Engineer: The target is the IrrE N-terminal-like domain-containing protein from Sebaldella: MKEDIFRRIANNLIVTYGTNDPFKLAKYLNIQVLYLDFKSWLGMFSNINGVRTIFINNNLSKVSQIVVCDHELGHSFQPFKESVFMKEKFLFENNRIEAEANIFAATLIFSRDIDEAELTETDKMLLRNLEKYKLY

The starting design is a 70-residue minibinder: MRVRIYPVIDDDKTIIYQLHIDDDGSATLYVAVLRDDGTASLYSLSGSEDYLEDYLEDRVDDDYIEIKVR

Structure prediction before any mutation:
Amino acid sequence: MKEDIFRRIANNLIVTYGTNDPFKLAKYLNIQVLYLDFKSWLGMFSNINGVRTIFINNNLSKVSQIVVCDHELGHSFQPFKESVFMKEKFLFENNRIEAEANIFAATLIFSRDIDEAELTETDKMLLRNLEKYKLY
Amino acid sequence: MRVRIYPVIDDDKTIIYQLHIDDDGSATLYVAVLRDDGTASLYSLSGSEDYLEDYLEDRVDDDYIEIKVR
């Protein structure tokens, strides 16, 4: 079928802002990025009263934090008009809302080479999950 | 507007308190409860900044993250 809208959004952001770095993109979009010591969650996206925040598990490796940031940033483009919380466990995603965020994240993360040396097991698991959403 | 985030992270749930404080001293406390079974709840409580800070006193540590809305 035709190219997914979330892949188009991600590619347009790269062109518009000249970067695929989700932390820089969040800054340009006035989205707050905060780190919390979550016990089991990888991250969370919230939009409360217009205040958009990405929460990232502080205990993840840098690679995993980048993947989580890419994914949560994808939620910011979904058409929620009210205050909303979205929580993340990539392994348990089986709905359209999470698939859209994964398409967005895969577009940003796989627009560049990833050095596979020194990846943690969590890094590998998250990246493998996103490979399902690569471009054709 | 000022926003203070008070995270309460537990073994079986996470609670994120967001205190939104307007310039006139009125405030709204948003409470997000994330449970292990994957469910979440969002509710709010309005009042003065002082009232809501008293409400939080027994529920959170004094540590919070402040966001300036620009």

How does it sit?

Analyst: All structures and outcomes here are computed predictions, untested by experiment. The binder lays its strands against target strands and loops. Binder Val3, Ile5, Pro7 and Ile16 cover target Val51, Phe55, Leu36 and Met44. Binder Leu34 meets target Trp41, His20 and Tyr30 flank target Ile48, and Asp11 forms a salt bridge with target Lys39.

Engineer: Call the best design so far the reference, with every mutation made on that binder. Is p.Pro7Leu affinity-enhancing, affinity-reducing or neutral?

Analyst: Affinity-reducing, as predicted. Both side chains touch target Leu36, but binder Asp11 trades its salt bridge with target Lys39 for a backbone hydrogen bond, and Ile9 loses that lysine. Proline's rigid ring may help position this end of the first strand.

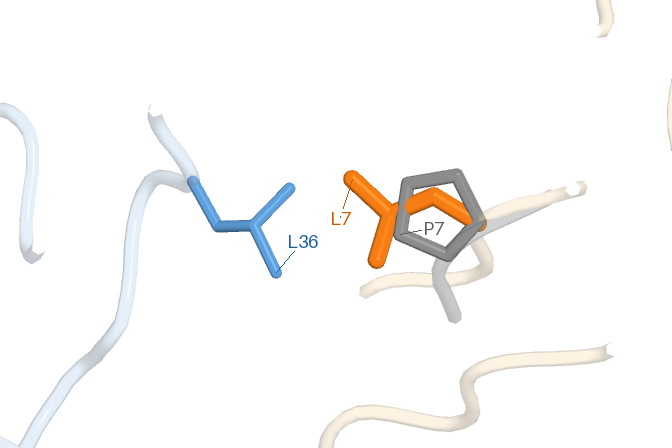
The p.Pro7Leu site beside target Leu36, with the old side chain gray, the new one orange and target residues blue. These views use one predicted model apiece and draw its polar contacts as dashes; the text follows the consensus of the predictions, so the two can differ.

Engineer: After p.Thr39Glu, how well does the binder bind?

Analyst: About as well as before, by prediction. Neither residue keeps steady contact with the target from this fourth-strand position, which probably makes the added charge harmless. The reference stands.

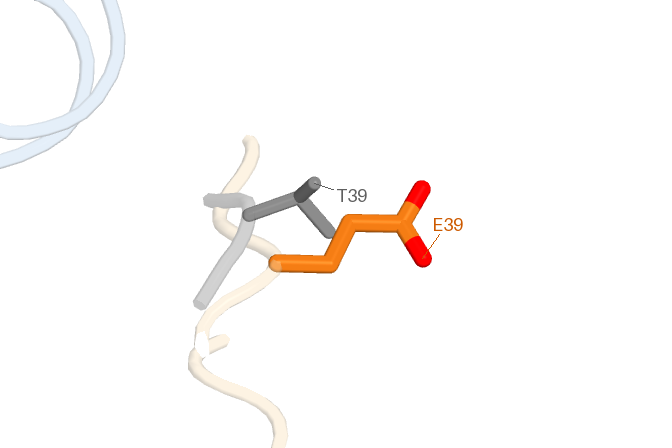
The p.Thr39Glu site, with no target residue close enough to draw.

Engineer: Classify the effect of p.Asp10Gln on affinity.

Analyst: Detrimental, in the prediction. Aspartate only grazes target Lys39, and glutamine has no lasting partner. However, binder Ile9 and Asp11 lose their contacts with that lysine, and Ile5 shifts from target Phe55 to Leu34. The cost may be indirect, through a displaced first strand.

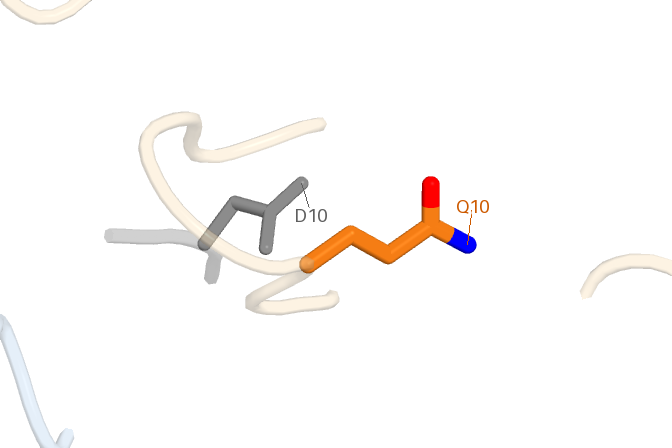
The p.Asp10Gln site, with no target residue in drawing range.

Engineer: Is weaker binding predicted for p.Ile9Asn with p.Thr14Val?

Analyst: Yes, far weaker binding is predicted. In the reference, Ile9 rests against target Asp37 and Lys39, and Thr14 against target Phe38. The mutant cannot be placed reliably, so its contacts are unknown and neither mutation can be singled out.

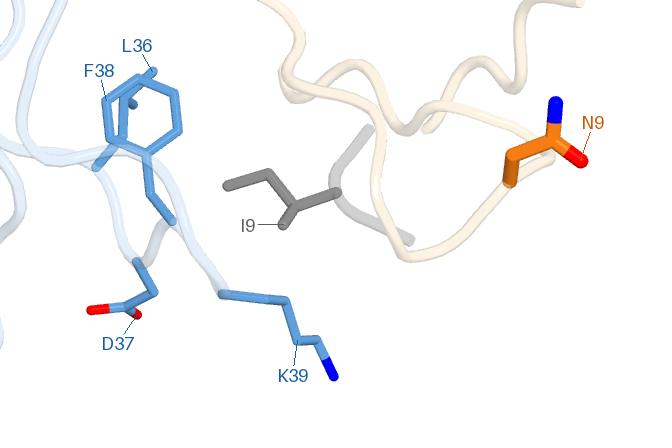
The p.Ile9Asn site, laid onto the earlier pose, near target Leu36, Asp37, Phe38 and Lys39.

Engineer: Consider p.Asp11Glu. Does it raise, lower or preserve binding?

Analyst: It is predicted to preserve it. The longer acid merely brushes target Lys39 in place of the salt bridge, while binder Leu34 picks up target Lys87. That bridge alone seems dispensable. The reference is unchanged.

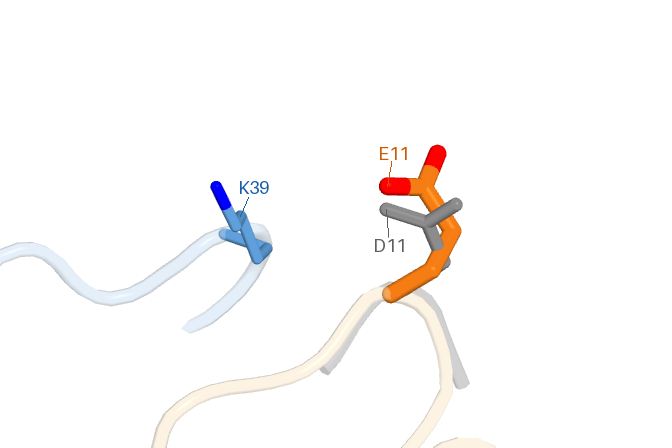
The p.Asp11Glu site beside target Lys39.

Engineer: Is the p.Leu42Lys mutant worse at binding than the reference?

Analyst: No, it is predicted to be better, and becomes the reference. Leucine lies against target Phe85, whereas lysine just skims target Ser83. Elsewhere, binder Ile16 reaches target Leu36 and His20 hydrogen-bonds to target Asn49. Lysine's own contact explains little, so the benefit may come from how the whole sheet settles.

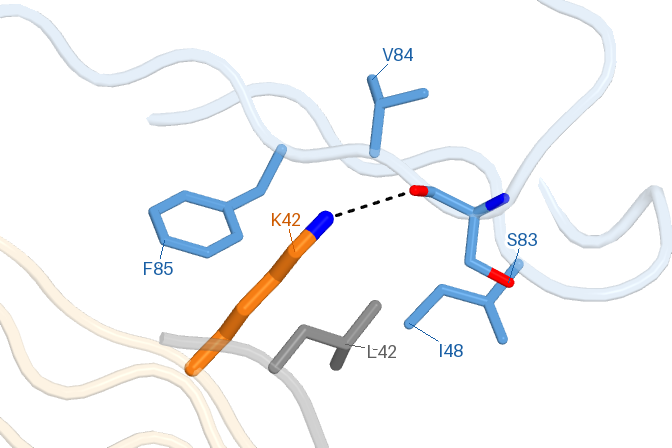
The p.Leu42Lys site near target Ile48, Ser83, Val84 and Phe85.

Engineer: How would you classify p.Ile9Tyr?

Analyst: Affinity-enhancing, by prediction, so it is carried forward. Isoleucine touches target Asp37 and Lys39. Tyrosine stays against Asp37 and hydrogen-bonds to its backbone, suggesting that a ring with a polar tip suits this loop. The salt bridge to target Lys39 passes from binder Asp11 to Asp36.

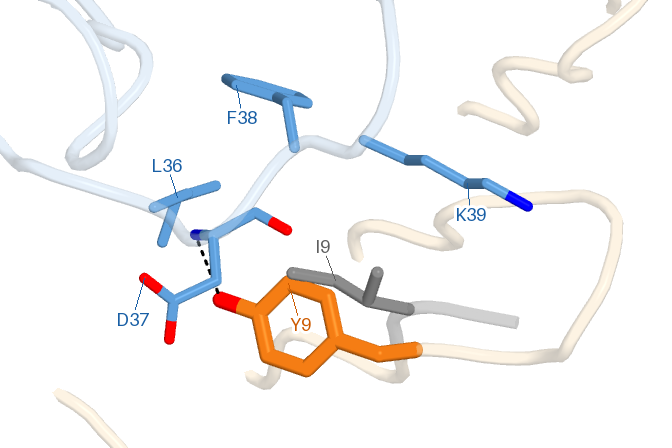
The p.Ile9Tyr site beside target Leu36, Asp37, Phe38 and Lys39.

Engineer: How well does it bind after p.His20Phe and p.Tyr30Asn?

Analyst: Probably better than before, the prediction says, and both join the reference. Phe20 gives up histidine's hydrogen bond to target Asn49 but still covers target Ile48 and Val51, plausibly a good match for a nonpolar ring. Asn30 keeps tyrosine's contact with Ile48. Binder Gln18 now reaches target Phe55, and Lys42 hydrogen-bonds to the backbone of target Val84. Credit belongs to the pair.

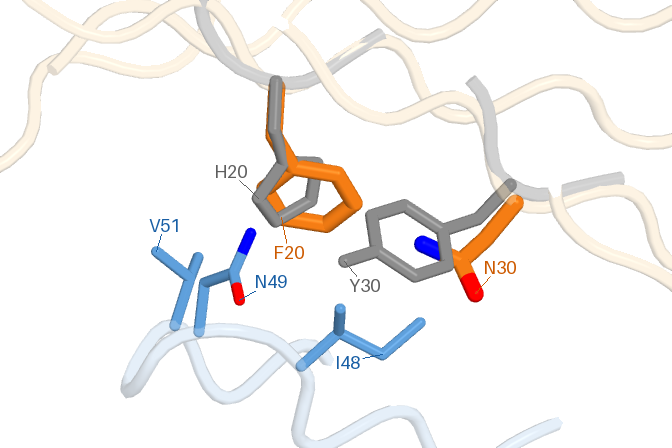
The p.His20Phe and p.Tyr30Asn sites around target Ile48, Asn49 and Val51.

Engineer: Are p.Ala32Gly and p.Lys42Arg together enhancing, neutral or detrimental?

Analyst: Their computed effect is detrimental. Glycine lacks the methyl group that meets target Met44, and generally destabilizes strands. Arginine leans on target Val84 without lysine's backbone hydrogen bond. Either change could be responsible.

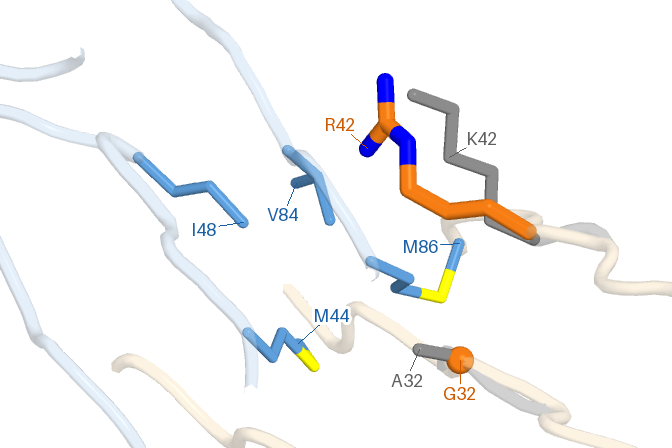
The p.Ala32Gly and p.Lys42Arg sites near target Met44, Ile48, Val84 and Met86.

Engineer: Is weaker binding expected with p.Ala40Gly?

Analyst: No, comparable binding is predicted. Alanine sits against target Trp41, while glycine only grazes Trp41 and Met86, and binder Lys42 settles closer against target Val84. This methyl group appears to matter little. The reference keeps alanine.

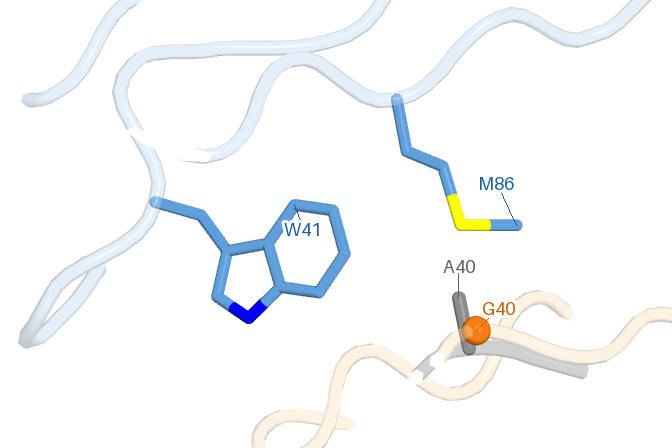
The p.Ala40Gly site beside target Trp41 and Met86.

Engineer: Take p.Leu34Gln with p.Gly38Glu. Is binding raised, lowered or preserved?

Analyst: Lowered sharply, in the prediction, with no trustworthy pose for the mutant. Binder Leu34 normally nestles among target Phe38, Trp41 and Met86, and Gly38 lies near target Trp41 and Glu88. A polar amide in that greasy cluster could hurt, as could an acid near Glu88; the pair doesn't separate them.

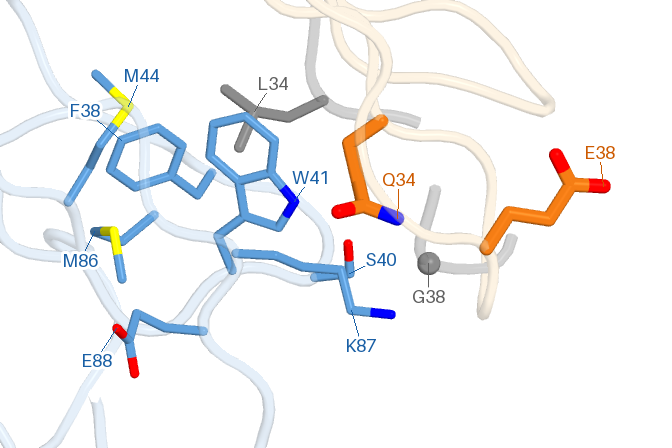
The p.Leu34Gln and p.Gly38Glu sites near target Phe38, Trp41, Met44, Met86 and Glu88.

Engineer: Is p.Val69Glu worse than the reference?

Analyst: No, it is predicted to be equivalent, and isn't adopted. Valine touches target Val51 from the binder's tail, and glutamate hardly does. Such a peripheral contact probably contributes little.

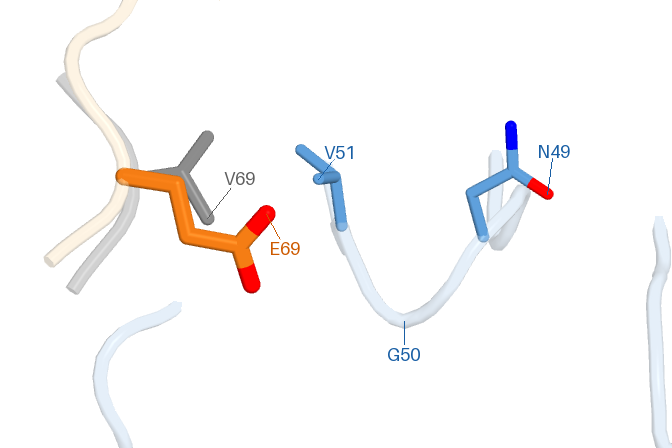
The p.Val69Glu site near target Asn49, Gly50 and Val51.

Engineer: Classify the mutant combining p.Lys42Leu and p.Ile65Thr.

Analyst: Neutral for predicted affinity, so the reference stays. Leucine replaces the hydrogen bond to target Val84 with nonpolar contact to Val84 and Met86. Threonine, like isoleucine, meets target Leu34. Lysine's earlier advantage over leucine may depend on its surroundings, though the second mutation clouds the comparison.

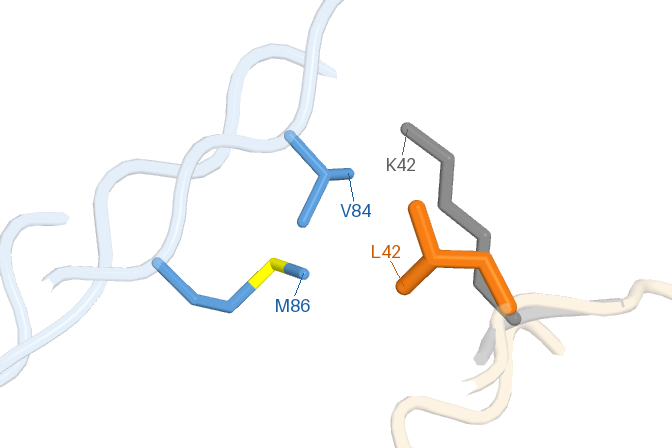
The p.Lys42Leu site beside target Val84 and Met86.

Engineer: After p.Ala32Met, how well does it bind?

Analyst: Less well than before, by prediction. Methionine keeps alanine's contact with target Met44 and extends to Val84, while binder Lys42 loses its hydrogen bond there. The bulkier side chain may crowd this part of the interface despite touching more of it.

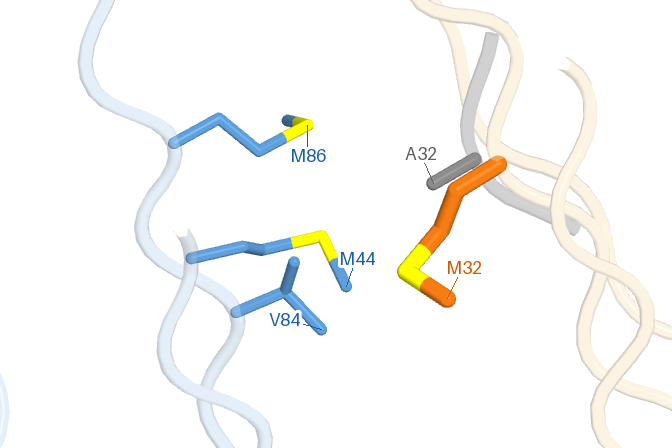
The p.Ala32Met site among target Met44, Val84 and Met86.

Engineer: What is the effect of p.Tyr9Ile on affinity?

Analyst: It is modelled as detrimental. Isoleucine cannot make tyrosine's hydrogen bond to the backbone of target Asp37, and scarcely reaches that residue. This reversal supports tyrosine's value even after the changes at binder positions 20 and 30.

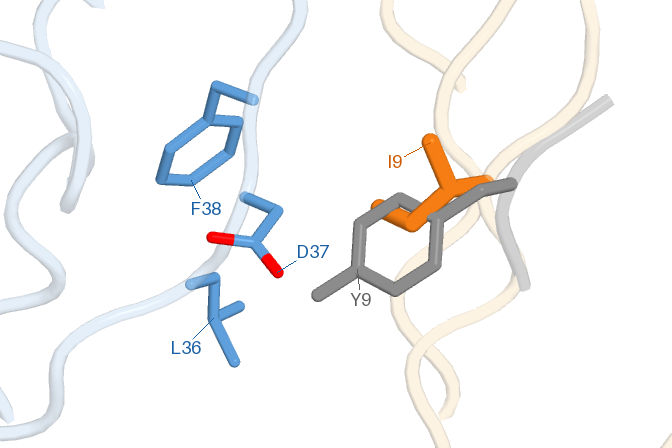
The p.Tyr9Ile site beside target Leu36, Asp37 and Phe38.

Engineer: Would you expect p.Gln18Asn to bind less well than the reference?

Analyst: Yes, weaker binding is predicted. From the second strand, glutamine hydrogen-bonds to target Ser46 and lies against Phe55. Asparagine, one carbon shorter, only brushes them, and binder Lys42 also loses its bond to target Val84. The amide apparently needs glutamine's reach.

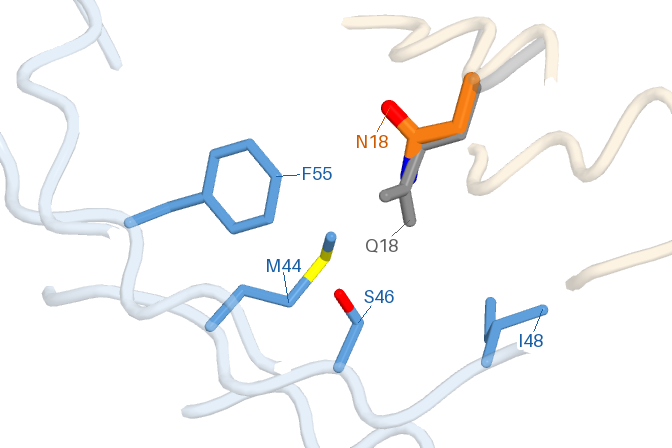
The p.Gln18Asn site among target Met44, Ser46, Ile48 and Phe55.

Engineer: Consider p.Met1Glu with p.Phe20Asn. What happens to binding?

Analyst: The pair is predicted to lower it. Glu1 retains little of methionine's contact with target Asn49, and Asn20 little of phenylalanine's with target Ile48 and Val51. Contacts with target Phe55, Val84 and Met86 also slip, though others form. Uncovering the nonpolar patch is a plausible cause, but neither mutation is isolated.

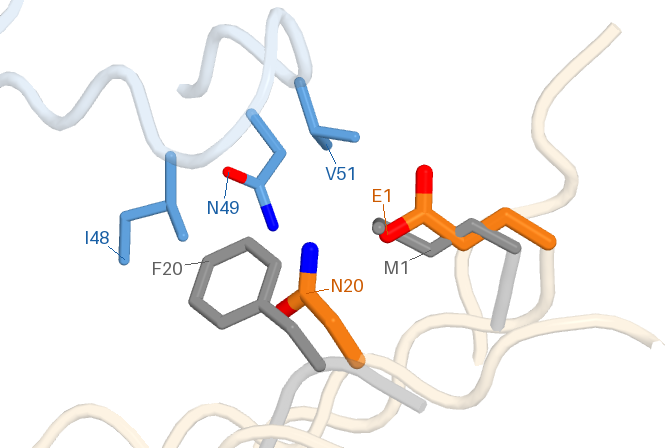
The p.Met1Glu and p.Phe20Asn sites around target Ile48, Asn49 and Val51.

Engineer: Is the p.Lys42Gln mutant worse at binding?

Analyst: No, its predicted binding is equivalent. Glutamine rests against target Val84 without lysine's backbone hydrogen bond, so neither that bond nor the positive charge seems essential. Lysine remains in the reference.

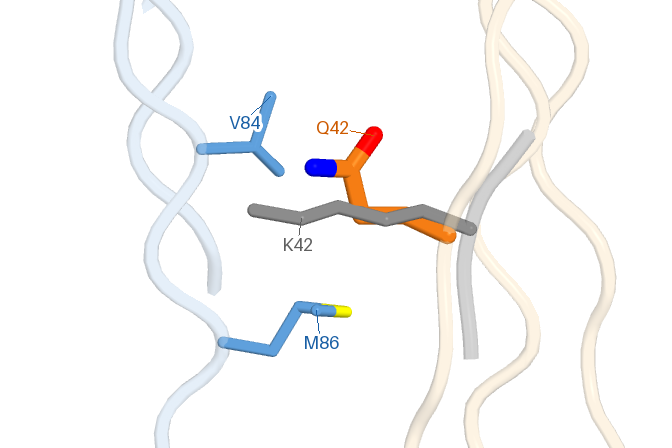
The p.Lys42Gln site beside target Val84 and Met86.

Engineer: Is p.Asn30Ser affinity-enhancing, affinity-reducing or neutral?

Analyst: Neutral, as predicted, and the reference stands. Asparagine lies against target Ile48, while serine lightly touches Ile48 and Val84. Close contact here may be unnecessary with binder Phe20 already covering Ile48.

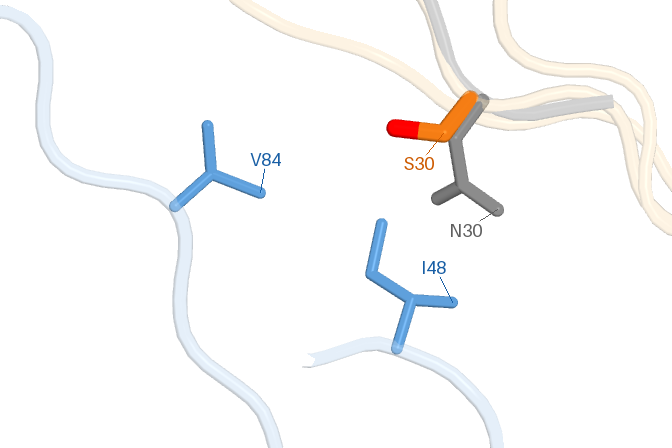
The p.Asn30Ser site near target Ile48 and Val84.

Engineer: Which design comes out best overall?

Analyst: The one carrying p.Ile9Tyr, p.His20Phe, p.Tyr30Asn and p.Leu42Lys. It is predicted to bind far better than the starting design, with a confidently modelled interface. Its sequence is: MRVRIYPVYDDDKTIIYQLFIDDDGSATLNVAVLRDDGTASKYSLSGSEDYLEDYLEDRVDDDYIEIKVR

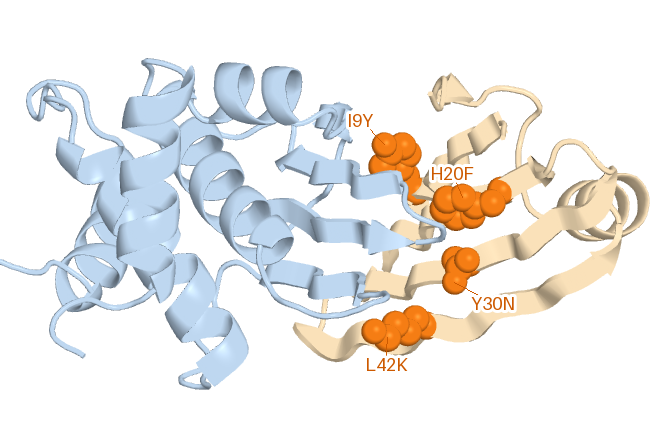
The final complex, with the target pale blue, the binder pale orange and side chains that differ from the start as orange spheres.

Engineer: What does this target want from a binder?

Analyst: The predictions favor a largely nonpolar sheet face with well-placed hydrogen bonds. The clearest preferences on the binder are tyrosine at 9, bonding to the backbone of target Asp37, glutamine at 18, reaching target Ser46 and Phe55, and small alanine at 32, against target Met44. Pro7 and Asp10 are worth keeping, perhaps for shaping the first strand.

Paired mutations suggest keeping Phe20 over target Ile48 and Val51, and Leu34 among target Phe38, Trp41 and Met86. Binder Ile16 sits centrally against target Leu36, Phe38, Met44 and Phe55, though it is never varied. Binder positions 11, 30, 39, 40 and 69 tolerate the single substitutions seen, and 42 accepts glutamine as well as lysine.

The predictions argue against bulk at 32, a shorter side chain at 18 and, less certainly, polar replacements at 9, 20 or 34 that give up their nonpolar surface.